# Substitutions in a minibinder against ComJ

The starting design is a 65-residue minibinder that lays two helices against competence protein J (ComJ) from Sphingobacteriaceae. All complexes here are modelled, and the binding outcomes drawn from them are predictions, not measurements.

Target sequence: MISINIAVSHNQIVIRSIPHDLQMEQWNDTSVEFGMVWHKNYLSLDPLVEGGFGAYFLIESSSEIKEDNNAQRSALIPFEVTDADQLCISTVPEAVYLFRDDSIDIEHERKCGNHYPLNSGADLNIEPGKYNIHFQVCVGIPPGVGIDDEEVYYRFNFIKTANPEFKALIADDYGWDTSTQLPILNT

Starting binder sequence: GVEGMTMKELLIGMRADFETYLDARDEKHQTDDKDRKREAQQIMDQAKADFNAKDDRFFELFLAQ

Co-folded model of the target and the binder:
């Protein structure tokens, strides 16, 4: 399990496994109507939580769901890791900046790791493959971080599967609506 | 002010603001002194406000292109 702090602005968490510039051409406000925009290699999530600005991101890979007693929202989300060196969790400003400024060395940005705390860096230790990401929005004492104060934290558990599915596990009245299929953009 | 900053300068400043926020939060978690916790929280609040001001300006520049 990897623990990292990433700033969350515009209520969006970006997860991608392809060159960032390909994804920004498909982004628009309509794409996030249900709190998520996803396709197999690119995901944008609205965690629908207050106080998540400096949240802890807990990232792991395992064989099964690990429900957190502090979860406010929980879902399985389809995702494909096609290039582990390009797997990254980031904020919207970092994602947008890399797309709009041709002078940026994109390879350097991805390999710097935590030099740029607005993204996860390049090494999340997740192998290529098809996954259900078990995503949980939690409020409580983050496990394994070494603090005993309540904070917002996000859990990402990459569960390898041949048949990824989208499934809400914990939702509230204002949670993610999975009654209709979310838009999936072709790559 | 943020009005004269480029998008790159804004992003670098936002990273610095977030680092300030995290350093203050570490102090808040580590101390038992209520006055030091309060001072750390004030630093966190200011760093978040500074970050958000730069983020707003960054988005204004992005949309103008």
């Amino acid at each position: 399990m990897i623990s990292i702090n990433i700033a969350v602005s515009h209520n969006q968490i970006v997860i991608r496994s392809i060159p960032h510039d390909l994804q920004m051409e498909q982004w628009n406000d309509t794409s996030v109507e249900f709190g998520m925009v996803w396709h197999k290699n690119y995901l944008s999530l609205d965690p629908l939580v207050e106080g998540g600005f400096g949240a802890y991101f807990l990232i792991e890979s395992s064989s099964e769901i690990k429900e957190d007693n502090n979860a406010q929202r929980s879902a399985l989300i389809p995702f494909e890791v096609t290039d582990a060196d390009q797997l990254c969790i980031s904020t919207v400003p970092e994602a947008v900046y890399l797309f709009r400024d041709d002078s940026i060395d994109i390879e350097h940005e991805r390999k710097c790791g935590n030099h740029y705390p607005l993204n996860s860096g390049a090494d999340l230790n997740i192998e290529p493959g098809k996954y259900n990401i078990h995503f949980q929005v939690c409020v409580g004492i983050p496990p394994g971080v070494g603090i005993d104060d309540e904070e917002v934290y996000y859990r990402f558990n990459f569960i390898k599967t041949a048949n990824p599915e989208f499934k809400a596990l914990i939702a509230d009245d204002y949670g993610w609506d999975t009654s209709t299929q979310l838009p999936i953009l072709n790559t | 002010g943020v009005e004269g900053m480029t998008m790159k300068e804004l992003l670098i400043g936002m990273r610095a603001d977030f680092e300030t926020y995290l350093d203050a939060r570490d102090e808040k978690h580590q101390t038992d002194d209520k006055d030091r916790k309060r001072e750390a929280q004030q630093i966190m609040d200011q760093a978040k406000a500074d970050f958000n001001a730069k983020d707003d300006r960054f988005f204004e520049l992005f949309l103008a292109q």

On the binder's first helix, Phe18 nestles among target residues 5 to 7, Phe53 and Gly54, while Arg25 and His29 reach target Glu151. On the second, Asp55 hydrogen-bonds to target Ser9 and His10, and Phe58 and Phe62 cover the surface around target Val96. Each trial alters the incumbent, the best binder so far, and is compared with it.

## Trial 1: Leu11Tyr/Arg36Lys

Leu11, on the first helix, touches target Glu94 and Tyr97, while Arg36, on the second, has no lasting target contact. Computed binding holds level, and neither substitution is kept.

Tyr11 meets target Pro93 and Glu94 and hydrogen-bonds to Tyr116, but leaves Tyr97, perhaps an even exchange.

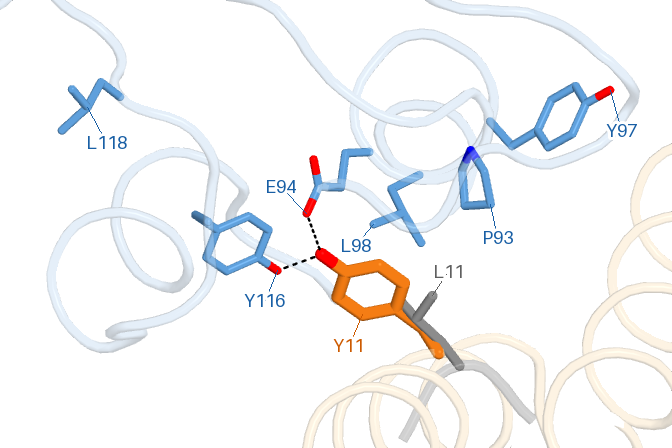
Leu11Tyr near target Pro93, Glu94, Tyr97 and Tyr116, with the old side chain gray, the new one orange and target residues blue. The close-ups each come from a single predicted structure, whose polar contacts are dashed; some don't hold up in repeat predictions, and the text doesn't count them.

## Trial 2: Phe18Leu/His29Val

Phe18 rests against target Asn5, Ile6, Ala7, Phe53 and Gly54. His29 touches target Ile147 and Asp149 and hydrogen-bonds to Glu151. Computed binding goes down, so the incumbent stays.

Leu18 retains only target Ala7 and Phe53, and Val29 only target Ile147. Both smaller side chains give up contact, and either could be responsible.

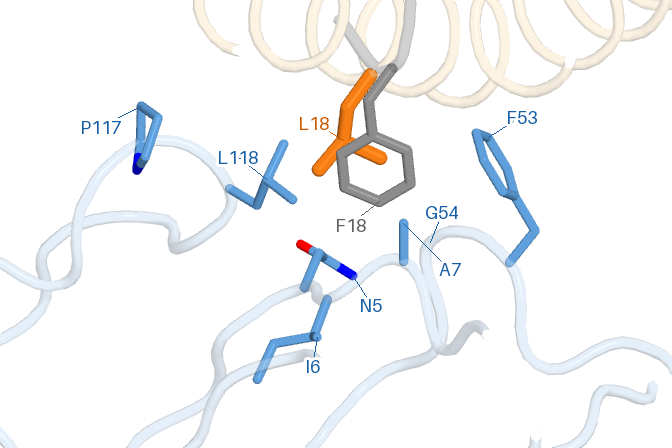
Phe18Leu among target Asn5, Ile6, Ala7, Phe53 and Gly54.

## Trial 3: Phe18Met

Now Phe18 alone is replaced, in its seat between the target's Ala7 and Phe53 loops. Computed binding goes down sharply, and the substitution is dropped.

Methionine reaches target Ala7, Phe53 and Gly54 but, like leucine, misses Asn5 and Ile6. A broad, rigid ring probably fills this site better than either aliphatic chain.

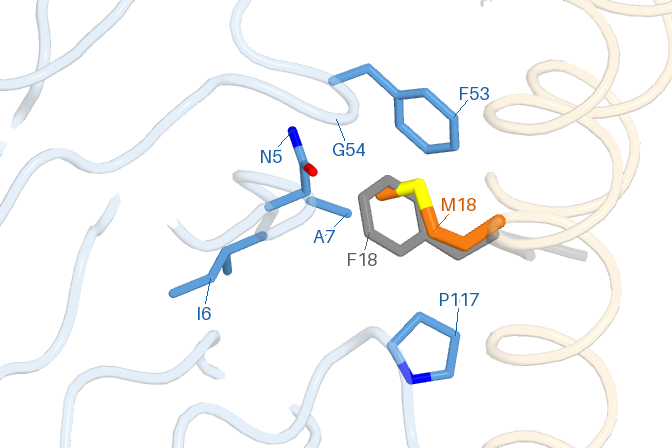
Phe18Met with target Asn5, Ile6, Ala7, Phe53 and Gly54.

## Trial 4: Arg15Met

Arg15, on the first helix, forms a salt bridge with target Glu109 and leans on Tyr116. There is little change in computed binding, and arginine remains.

Met15 lies against target Tyr116 and Pro117. Either the salt bridge contributes little or nonpolar contact makes up for it.

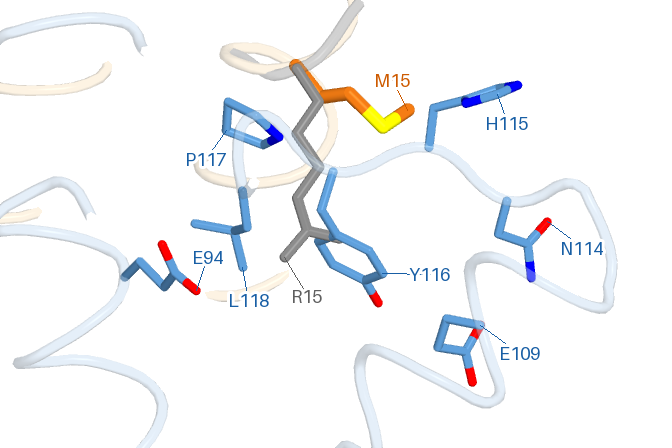
Arg15Met beside target Glu109, Tyr116 and Pro117.

## Trial 5: Lys48Trp/Gln65Glu

Lys48, on the second helix, touches target Phe53, and the terminal Gln65 touches target Arg100. The pair leaves computed binding about where it was and is not adopted.

Trp48 still meets only target Phe53, so its bulk finds no new partner. Glu65 makes no steady contact, despite a charge that could complement target Arg100.

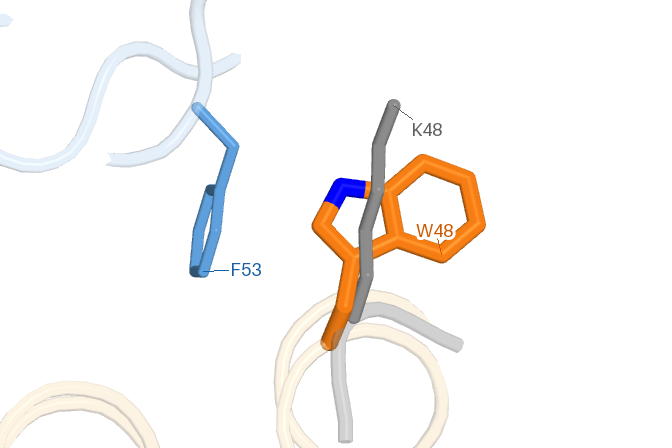
Lys48Trp next to target Phe53.

## Trial 6: Lys48Glu

This substitution reverses the charge of Lys48, which lies along target Phe53. Computed binding goes up, and the variant becomes the incumbent.

Glu48 keeps the same neighbour. Elsewhere, binder Met14 gains contact with target Leu118, binder Tyr21 meets target Gly54, and binder Arg25 hydrogen-bonds to target Asn5. Altered electrostatics or a small shift in seating may help, but the contact at position 48 does not itself explain the gain.

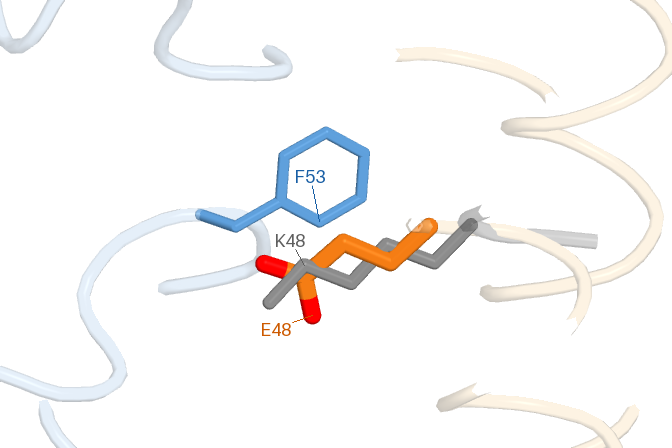
Lys48Glu next to target Phe53.

## Trial 7: Phe18Arg/Glu48Tyr

In the incumbent, Phe18 contacts target Asn5, Ile6, Ala7 and Phe53, sharing the last with Glu48. Computed binding goes down steeply, and both substitutions are discarded.

The binder can no longer be placed reliably, so its new contacts are unknown. Putting a charge in Phe18's largely nonpolar seat is a plausible cause, though Tyr48 may contribute.

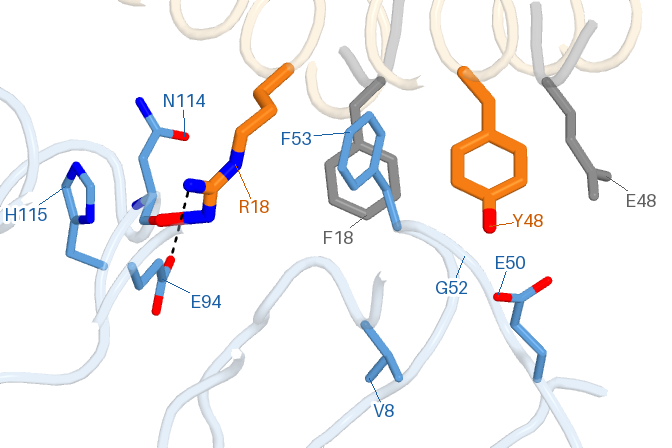
Phe18Arg/Glu48Tyr with target residues including Val8, Glu50, Phe53 and Glu94.

## Trial 8: Leu11Tyr/Asn52Met

Leu11 now sits against target Pro93 and Tyr97, while Asn52, on the second helix, only grazes target Phe53. With this pair, computed binding goes up, and both join Glu48 in the incumbent.

Tyr11 spans target Glu94, Tyr97 and Tyr116, and Met52 reaches target Ser9 and Phe53. Binder Phe59 and Phe62 also gain contact with target Trp27. Broader packing probably helps, but neither substitution can take the credit alone, and Leu11Tyr brought no gain in the different setting of trial 1.

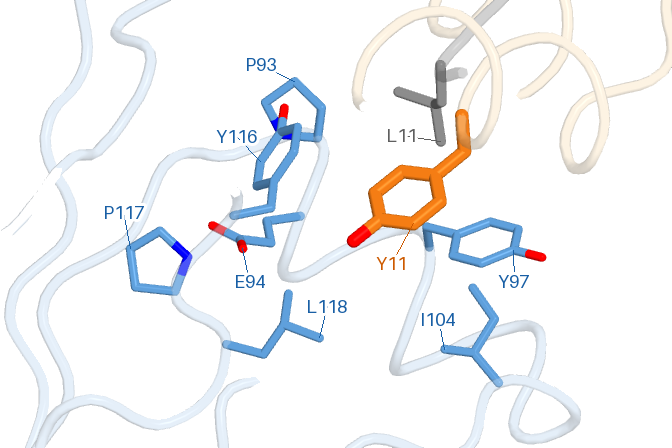
Leu11Tyr among target Pro93, Glu94, Tyr97 and Tyr116.

## Trial 9: Asp55Ser

Asp55 hydrogen-bonds to target Ser9 and His10 and also presses against that histidine. Computed binding goes down, so aspartate is retained.

Ser55 preserves the hydrogen bonding but not the packing. Binder Phe59 also loses target His10, and binder Phe62 loses target Arg100. Hydrogen bonds alone seem insufficient here, suggesting that aspartate's size or charge matters.

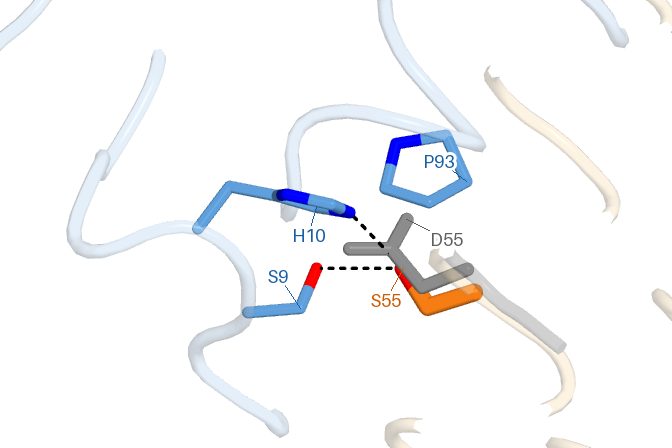
Asp55Ser beside target Ser9, His10 and Pro93.

## Trial 10: Arg15Gln

In this incumbent, Arg15 touches only target Tyr116. Computed binding is essentially unchanged, and glutamine is not carried forward.

Gln15 merely brushes target His115, Tyr116 and Pro117, and binder Phe59 parts from target Trp27. Position 15 appears to bear little of the load.

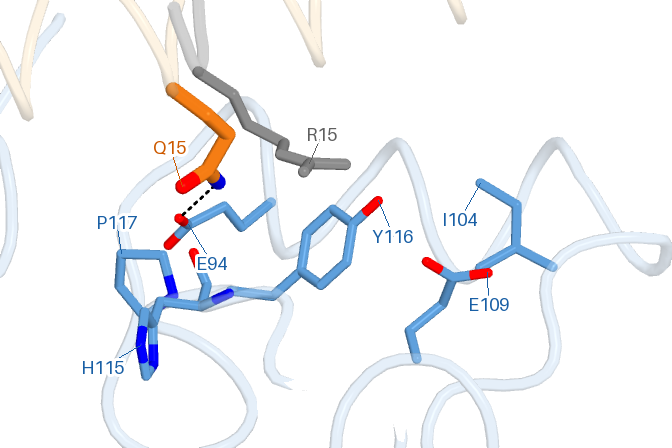
Arg15Gln near target His115, Tyr116 and Pro117.

## Trial 11: Glu19Asn/Phe51Tyr

Glu19, on the first helix, has no regular target partner, whereas Phe51, on the second, contacts target Ala7 and Phe53. Computed binding stays level, leaving the incumbent in place.

Asn19 is likewise unengaged, and Tyr51 keeps the same neighbours. The ring presumably does the same job with or without a hydroxyl.

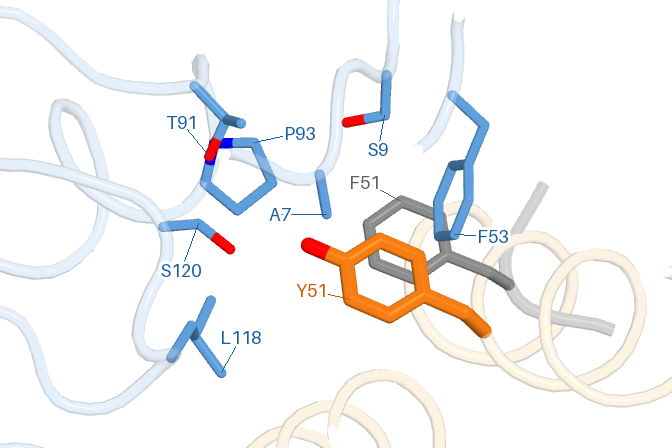
Phe51Tyr near target Ala7, Ser9 and Phe53.

## Trial 12: Met52Gln

Met52 lies against target Ser9 and Phe53. Exchanging it for the similarly sized, polar glutamine hardly moves computed binding, and methionine stays.

Gln52 has no persistent target contact. The methionine's packing therefore seems dispensable, at least with Tyr11 present.

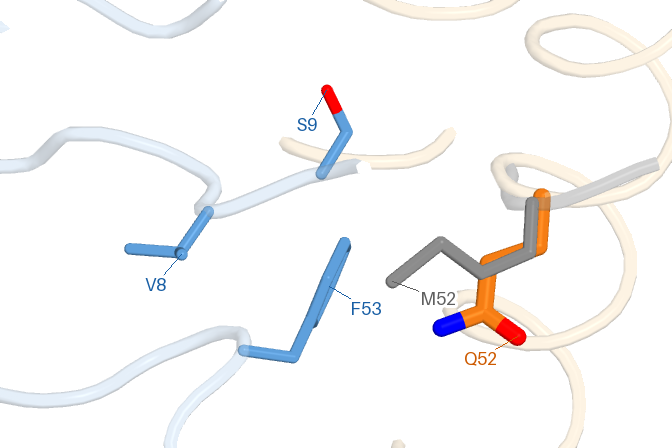
Met52Gln with target Val8, Ser9 and Phe53.

## Trial 13: Lys54Leu

Lys54 sits on the second helix without a steady target contact. Computed binding remains about the same, and lysine is kept.

Leu54 does not engage the target either, which probably explains the tolerance. Binder Phe58 loses target Val96 and binder Phe62 loses target Arg100, at no evident cost.

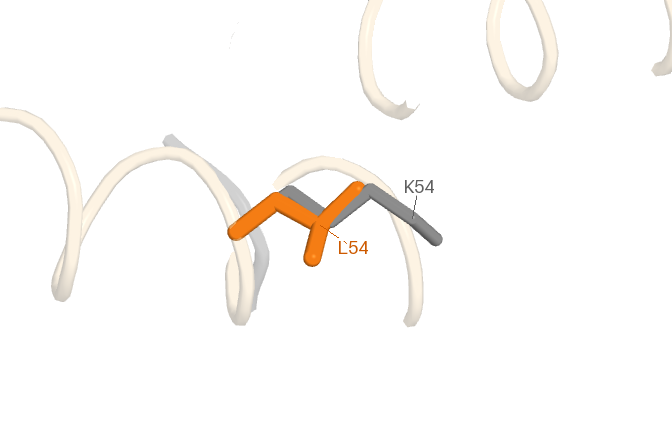
Lys54Leu, with no target residue close enough to be drawn.

## Trial 14: Tyr11Met/Asp55Phe

Tyr11 contacts target Glu94, Tyr97 and Tyr116, while Asp55 hydrogen-bonds to target Ser9 and His10. Computed binding goes far down, and the incumbent stands.

Met11 retains only target Tyr97. Phe55 touches target His10, Val92 and Pro93 but cannot supply the hydrogen bonds, and binder Phe59 loses target His10 and Trp27. Trial 9 makes the missing aspartate a likely contributor, although the two substitutions are not separated here.

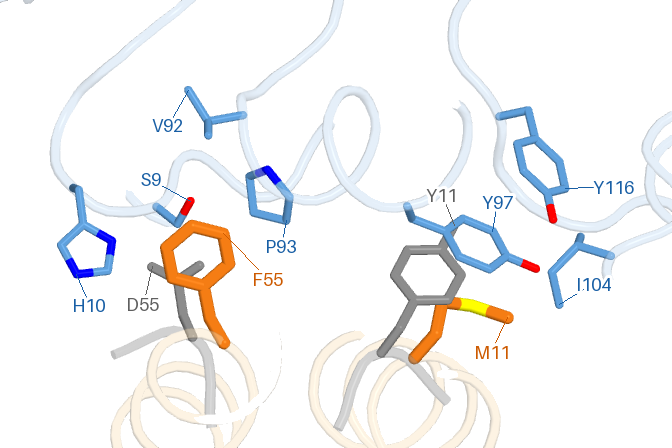
Tyr11Met/Asp55Phe with target Ser9, His10, Val92, Pro93, Tyr97 and Tyr116.

## Trial 15: Arg15Leu

Arg15, still resting on target Tyr116, gives way to a branched, nonpolar side chain. No appreciable change in computed binding follows, and arginine remains.

Leu15 also touches target Tyr116, while binder Phe62 loses target Trp27. As with methionine and glutamine, the positive charge appears unnecessary.

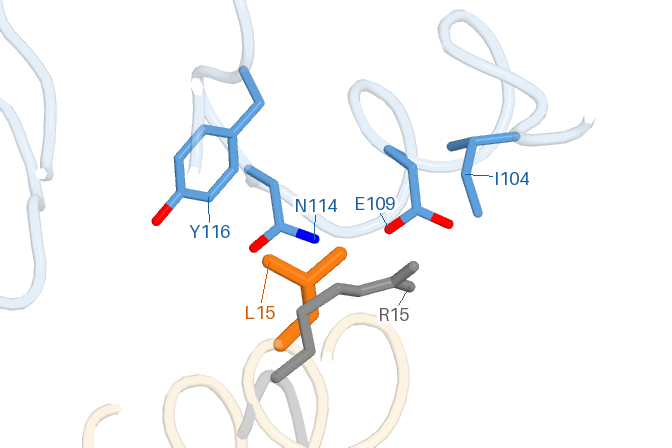
Arg15Leu near target Ile104, Glu109, Asn114 and Tyr116.

## The final design and what ComJ asks of a binder

The best design overall comes from trial 8 and carries Leu11Tyr/Lys48Glu/Asn52Met. Its computed binding is up relative to the start, and its interface is predicted with confidence.

Final binder sequence: GVEGMTMKELYIGMRADFETYLDARDEKHQTDDKDRKREAQQIMDQAEADFMAKDDRFFELFLAQ

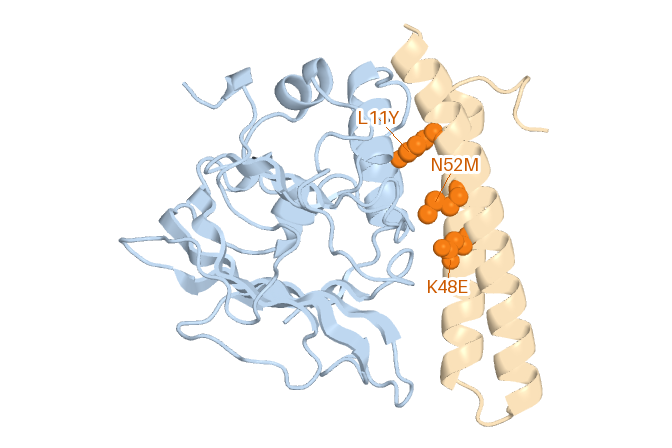
The whole final complex, with the target pale blue, the binder pale orange and the side chains that differ from the start as orange spheres.

The predictions most clearly favor phenylalanine at binder position 18, between target residues 5 to 7 and Phe53, and aspartate at binder position 55, against target Ser9 and His10. They also prefer glutamate to lysine at 48, and favor Tyr11 together with Met52, although glutamine serves about as well at 52.

In the model, binder Phe58, Phe59 and Phe62 cover the target surface around Trp27, Pro93 and Val96. Binder Arg25 hydrogen-bonds to target Asn5, Gly54 and Tyr56, while binder Lys28, His29 and Lys37 engage the target's acidic Asp149 and Glu151. These contacts suggest aromatic side chains for the first patch and basic or hydrogen-bonding ones for the others, though no trial tests them individually.

Binder positions 15, 19, 36, 51, 54 and 65 tolerate the substitutions tried, without evident benefit. The predictions argue against trading the ring at 18 for an aliphatic or charged chain, and against making position 55 smaller or bulky and nonpolar, with Phe18Met and Asp55Ser providing the most direct evidence.